Interviewer: The target is a transcriptional regulator, or possibly one domain of it: MIVSTKGRYALKAVFELAMTDIDTPMSLNTISEKTDLSELYLEQIFSVLKKKGIVKSIRGVQGGYLLTRKPDEISAGEIIKALEGELSPSKCLIDEGYCDMLDRCPTYMIWDRIKKSIDEVIDNTTLQDMIDEYNKKNL

The starting design is a 90-residue minibinder: GVEDLNMEEEDALVHRMYRAALAEIRRAGFEVSEQFLRFLRRVARAVLRGKSDRDYEQGFEFVADDGDAEVLRRMFNIALRVLRRLRAEQ

Predicted starting complex, target first:
């Protein structure tokens, strides 16, 4: 599977942040209720997202997490890659030491095209695009 | 009781519980990654606060995804045994 549970759950969690006011922190408890994910799982997701600069934490009783940028400035790709690293149909696209035939490989262009297509989709789909799609389906 | 702890008292107790669980894991011969150390601290606090077993299990799934799940499961079982014992002593 190209996108693991971590990537899918990270998208769900960050989507909930994107659906609320950008200046109002959302607690892990609230995110847990909305996503049906355990707080321990979410703590680990948000630890990674914080290190990558996608979210920031606010301490205190009214604390929680905030996005560091507007939803139209954050791509699904950034979130997925923060948890998964680079997505690729073949290791030869991301690990130079994996195959020593890189310059001569007859199938390289196939995998390269697939990877580029995946990146095109996820890097050009923003959290705002996800919000807009969700709202259209739930009006 | 545990319900009466302020933030500093809770942090100190979590640290002691974490250290005890880590010591038992190491005594059993396991090498502990930094990721598992961070998870262990989170589990210690969750156990102290009375979180459910389902919360611990789902939290473990995050860590197990990055390593040898059988080895990590054995470490986690040791940790829970120690943490639950220490929580009950409070």

Where do they meet?

Designer: The binder's second and third helices lie against a mostly helical target surface, where Leu40, Tyr41 and Gln44 are bordered by acidic Glu39 and Glu43 and basic Lys6 and Lys51. All structures and binding outcomes here are computed rather than measured.

Interviewer: With Arg38Glu and Arg42Met, does the binder hold the target any differently?

Designer: Yes, it is predicted to hold far better. On helix 2, Arg38 sits near the like charge of target Lys51, whereas Glu38 forms a salt bridge there and hydrogen-bonds to target Ser47. Met42 gives up arginine's bond to that serine but still rests against target Glu43 and Gln44. Relieving repulsion plausibly helps, though neither substitution is isolated. This becomes the running best.

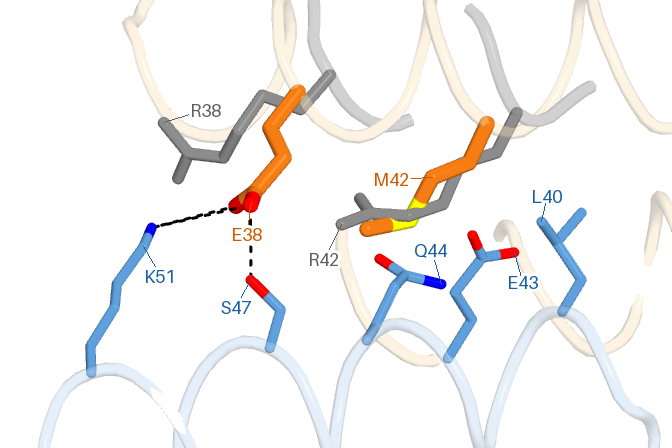
Arg38Glu and Arg42Met, old side chains gray and new orange, with target Glu43, Gln44, Ser47 and Lys51 in blue. In every panel, a dashed line is a polar contact in that particular model; the text counts only contacts that most of the models share.

Interviewer: Does binding get worse or better with binder Lys51Arg?

Designer: Better, the prediction says. This loop lysine pairs with target Glu39, while arginine's broader charged group bridges both Glu39 and Glu43. Binder Asp55 loses its packing against target Ser38, but the substitution carries forward.

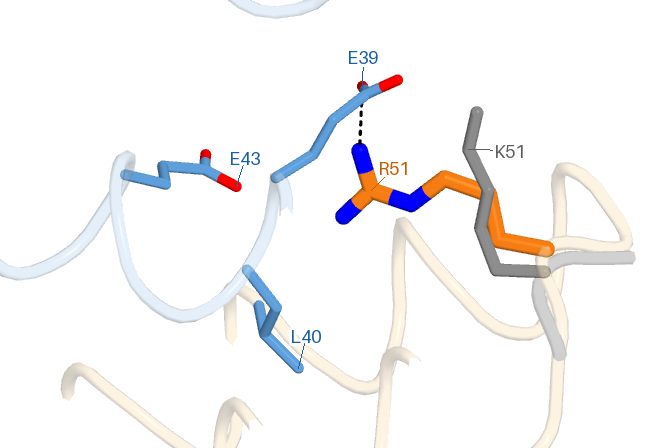
Lys51Arg with target Glu39, Leu40 and Glu43.

Interviewer: Would Val63Glu with Asp65Thr be a gain or a loss?

Designer: A large predicted loss. On helix 3, Val63 grazes target Gln44 and Asp65 lies against target Lys6. The variant cannot be placed reliably, so its contacts are unknown, and the running best stands.

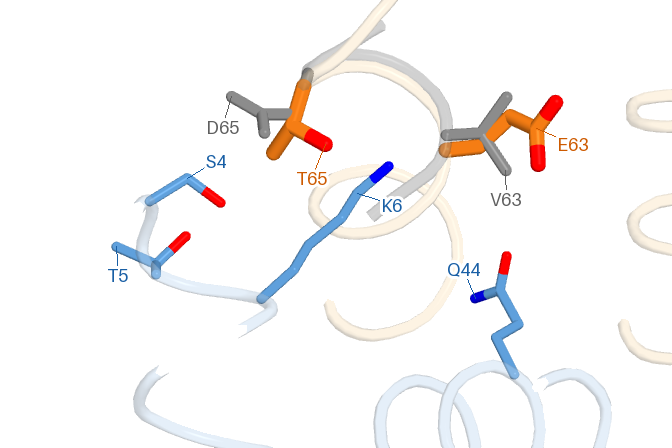
Val63Glu and Asp65Thr overlaid on the earlier pose, with target Lys6 and Gln44.

Interviewer: Is binding preserved, improved or reduced following Met42Ser and Gly59Tyr?

Designer: Sharply reduced in the model, with no dependable bound arrangement. Serine shortens a side chain lying along target Glu43 and Gln44. Binder Gly59 bonds to that glutamine through its backbone, a close approach that tyrosine may obstruct.

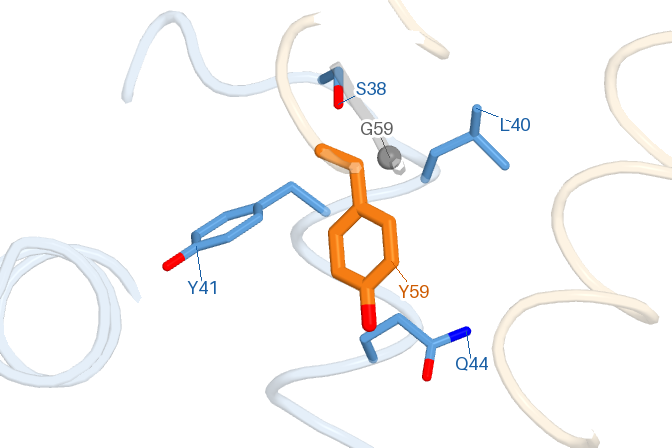
Gly59Tyr with target Leu40, Tyr41 and Gln44.

Interviewer: Do Phe39Trp and Asp65His change the binder's hold?

Designer: Yes, its predicted hold is far weaker, and its placement uncertain. Binder Phe39 sits against target Leu40 and Gln44, where tryptophan may be too bulky. Histidine also removes a negative charge beside target Lys6, so either could be responsible.

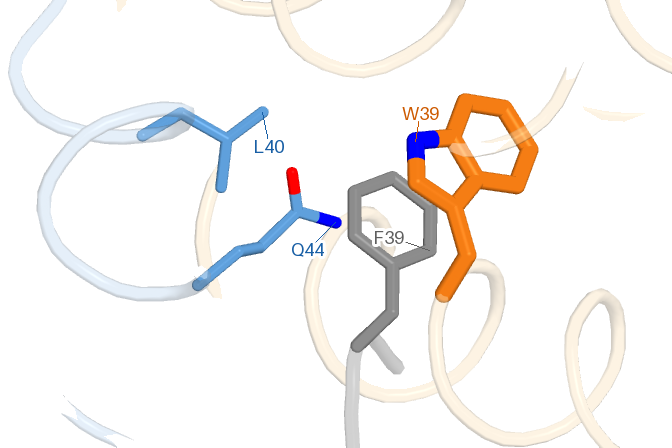
Phe39Trp with target Leu40 and Gln44.

Interviewer: Is Phe39Asn alone worse or better?

Designer: Much worse, by prediction. No trustworthy pose emerges, but a small polar amide probably cannot replace the ring's cover over target Leu40 and Gln44. Here the loss traces to binder position 39 itself.

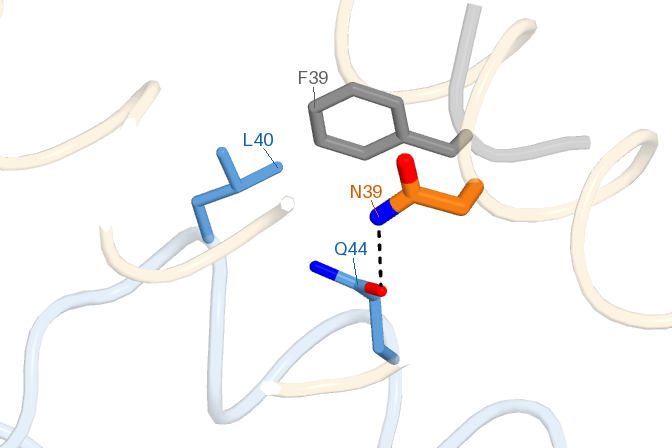
Phe39Asn with target Leu40 and Gln44.

Interviewer: Would Phe62Ser with Val63Met be a gain or a loss?

Designer: A heavy computed loss, leaving the pose unresolved. On helix 3, Phe62 nestles among target Lys6, Tyr41, Gln44, Ile45 and Leu83, its backbone bonding to that lysine. Serine would presumably leave this space unfilled, though methionine near target Gln44 may contribute.

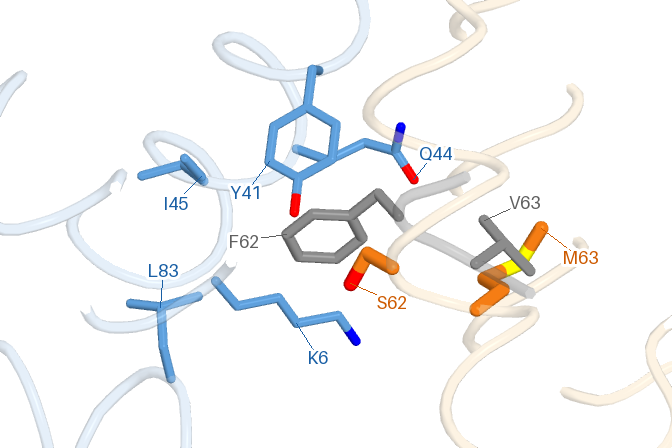
Phe62Ser and Val63Met overlaid on the earlier pose, with target Lys6, Tyr41, Gln44, Ile45 and Leu83.

Interviewer: How does binding fare following Met42Asn and Asp55Lys?

Designer: It is predicted to fall steeply, with no reliable placement. Asp55, on helix 3, hydrogen-bonds to target Ser38 and the backbone of Glu39 and Leu40. A carboxylate suits the exposed amides where that target helix begins, and lysine cannot accept such bonds. Asparagine may also sacrifice methionine's packing.

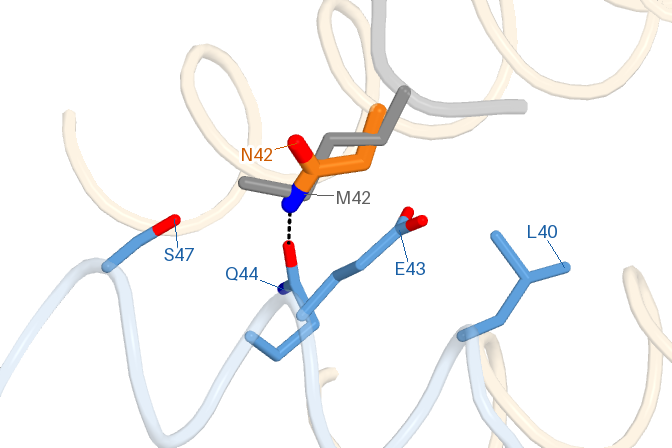
Met42Asn with target Leu40, Glu43, Gln44 and Ser47.

Interviewer: If we swap in Asp55Thr and Phe62Asn, is the hold any different?

Designer: Yes, it is expected to be far weaker. The new contacts are uncertain, but threonine removes the carboxylate by target Ser38, and asparagine removes the ring beside target Tyr41 and Ile45. Their effects cannot be separated.

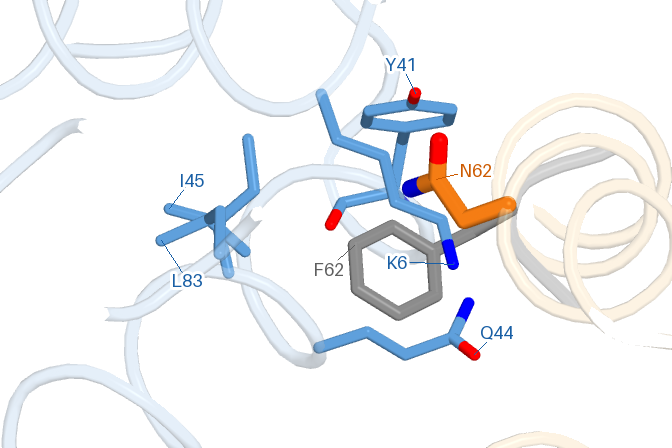
Phe62Asn overlaid on the earlier pose, with target Tyr41, Ile45 and Leu83.

Interviewer: Does binding get worse or better with Gln58Trp and Phe62Asn?

Designer: Far worse in the model, without a credible pose. Binder Gln58 normally leans on target Ser38. Adding a large ring there apparently cannot compensate for removing one a helical turn away, and may do harm itself.

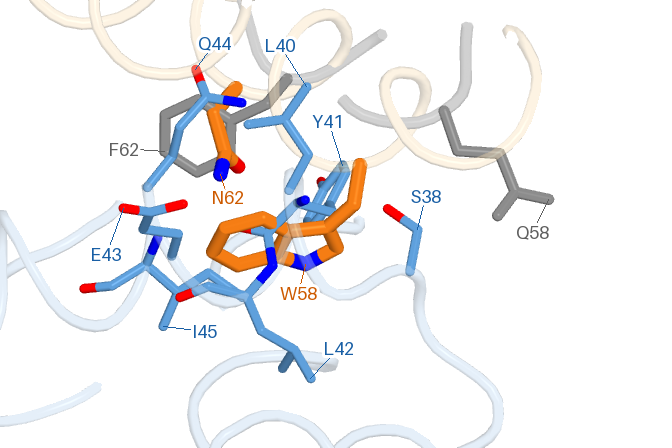
Gln58Trp and Phe62Asn overlaid on the earlier pose, with target Ser38, Tyr41, Gln44 and Ile45.

Interviewer: Phe62Glu with Asp66Tyr: gain or loss?

Designer: A large predicted loss, again with no settled geometry. Glutamate would bring charge against nonpolar target Ile45 and Leu83, while tyrosine forfeits binder Asp66's salt bridge to target Lys6. The running best still carries just Arg38Glu, Arg42Met and Lys51Arg.

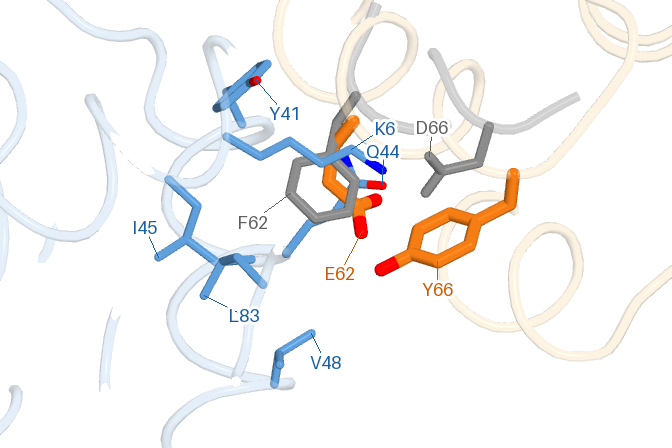
Phe62Glu and Asp66Tyr overlaid on the earlier pose, with target Lys6, Ile45 and Leu83.

Interviewer: Is binding preserved, improved or reduced following Ala46Ser and Tyr56Met?

Designer: Improved, the model predicts. On helix 2, Ala46 has no steady target contact, while Ser46 brushes target Leu40. On helix 3, Tyr56 only skims that leucine, while Met56 packs against it. Binder Met42 also reaches it as Val43 loses touch, and binder Asp55 gains packing and a backbone bond with target Ser38. The fit around the leucine may be closer, though neither substitution earns sole credit. Both carry forward.

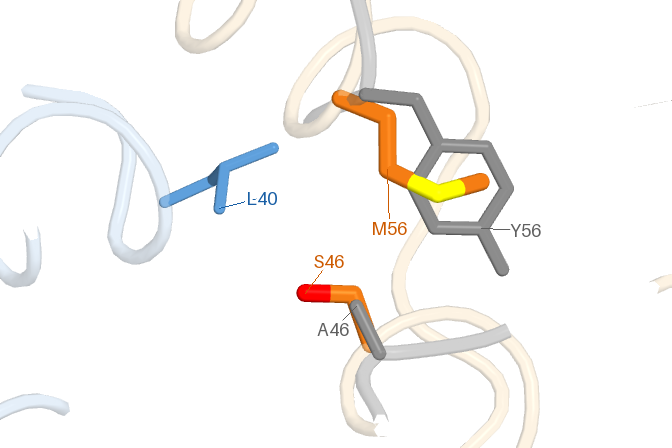
Ala46Ser and Tyr56Met with target Leu40.

Interviewer: Does the binder hold differently with Met42Arg and Ser46Ala?

Designer: Yes, its modelled hold weakens. Arg42 retains methionine's packing partners and bonds to target Ser47, but binder Glu38 loses its own bond there, suggesting competition. Alanine drops the light touch on target Leu40, and binder Met7 and Asp11 lose contact with target Arg59.

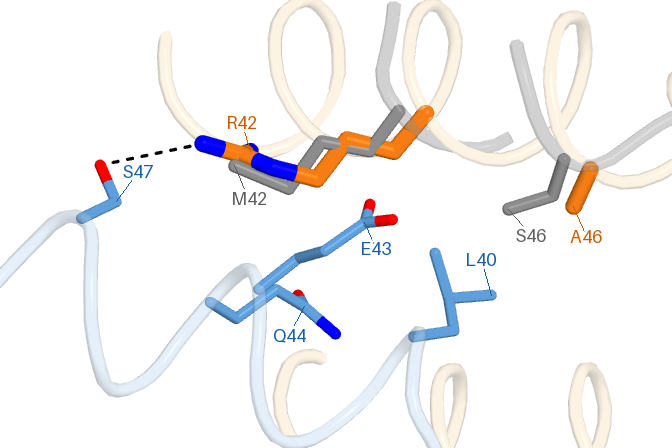
Met42Arg and Ser46Ala with target Leu40, Glu43, Gln44 and Ser47.

Interviewer: Is binding worse or better with Ser46Leu?

Designer: Far worse, as computed. Leucine packs against target Leu40, which serine only brushes, and binder Gln58 gains hydrogen bonds to target Ser38. However, binder Arg51 loses its bridge to target Glu43 and its packing against Glu39, and binder Asp55 loses its backbone bond to target Ser38. The extra bulk may displace its neighbours.

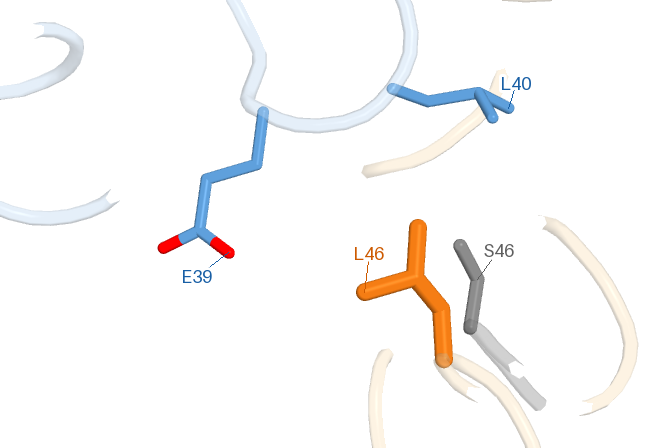
Ser46Leu with target Glu39 and Leu40.

Interviewer: Would Met7Glu with Glu89Ser be a gain or a loss?

Designer: Neither, by prediction. On helix 1, Glu7 trades methionine's packing against target Arg59 for a salt bridge, and bonds to the backbone of target Gly60. Position 89, on helix 4, has no lasting target contact either way. The new bonds bring no evident benefit, and the running best stays.

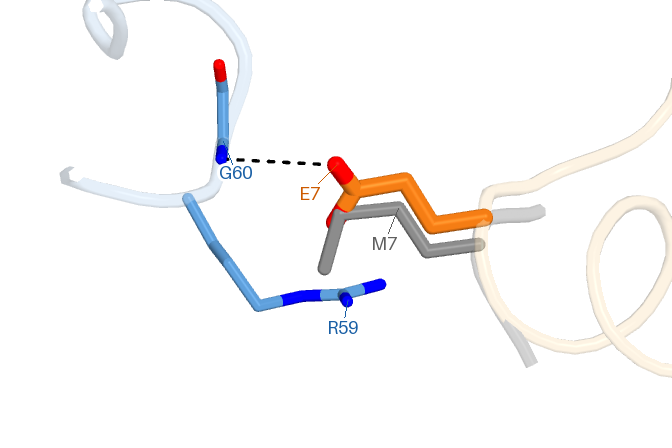
Met7Glu with target Arg59 and Gly60.

Interviewer: What happens to binding following Met42Asp?

Designer: Predicted binding is reduced. Aspartate hydrogen-bonds to target Gln44, but gives up methionine's packing there and on target Leu40, and puts negative charge beside target Glu43. The bonds from binder Glu38 to target Ser47 and binder Gly59 to target Gln44 also disappear. Repulsion and poorer packing probably both matter.

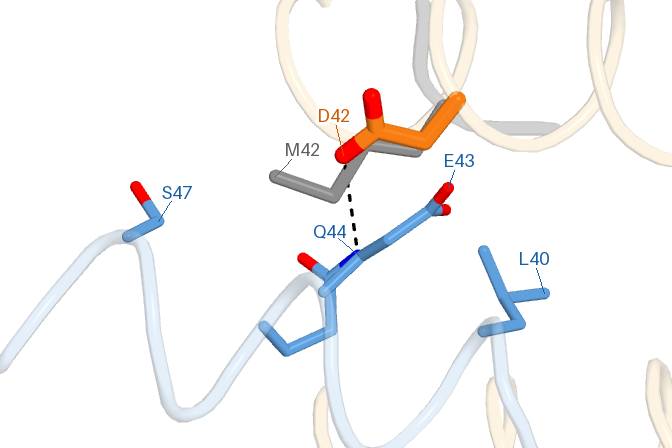
Met42Asp with target Leu40, Glu43, Gln44 and Ser47.

Interviewer: Do Met7Ile and Glu61His alter the hold?

Designer: Not really; it is predicted to stay about the same. Ile7 touches target Gly60 instead of Arg59, and position 61 on helix 3 grazes target Tyr41 either way. Binder Met42 and Asp65 lose packing against target Leu40 and Lys6, respectively, at no apparent cost. Neither substitution is kept.

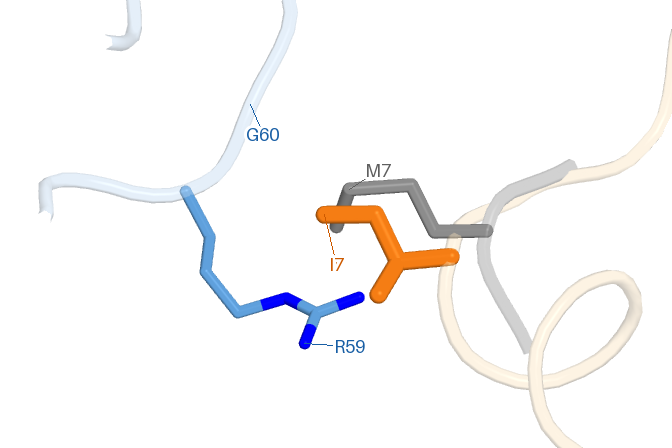
Met7Ile with target Arg59 and Gly60.

Interviewer: Which design is best overall?

Designer: The one combining Arg38Glu, Arg42Met, Ala46Ser, Lys51Arg and Tyr56Met, which has a confidently modelled interface and is predicted to bind far better than the start: GVEDLNMEEEDALVHRMYRAALAEIRRAGFEVSEQFLEFLRMVARSVLRGRSDRDMEQGFEFVADDGDAEVLRRMFNIALRVLRRLRAEQ

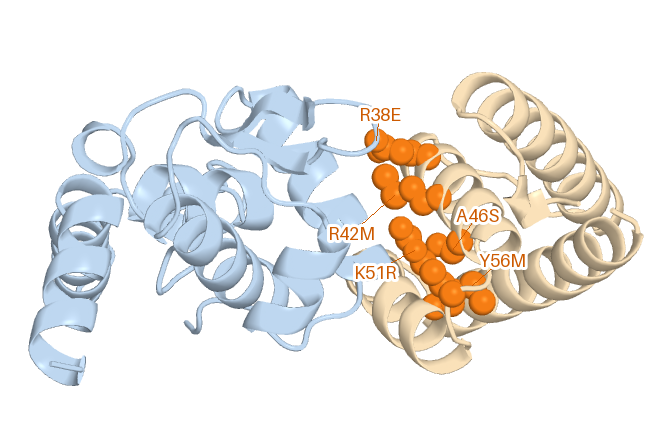
The whole final complex, target pale blue and binder pale orange, with side chains that differ from the start as orange spheres.

Interviewer: What does this target want from a binder?

Designer: The predictions favor nonpolar packing bordered by matched charges. Binder Phe39, Met42 and Met56 surround target Leu40, with a small residue at binder position 46, while binder Phe62 sits by target Tyr41, Ile45 and Leu83. Around them, binder Glu38 meets target Lys51, binder Arg51 meets target Glu39 and Glu43, and binder Asp66 meets target Lys6. Binder Asp55 caps a target helix, and binder Gly59 allows a close approach.

They disfavor asparagine at binder position 39, aspartate at 42 and leucine at 46. Replacing Asp55, Gly59, Phe62 or Asp66 also looks risky, though that evidence comes from paired substitutions. Binder position 7 appears to tolerate either an acidic or a nonpolar side chain.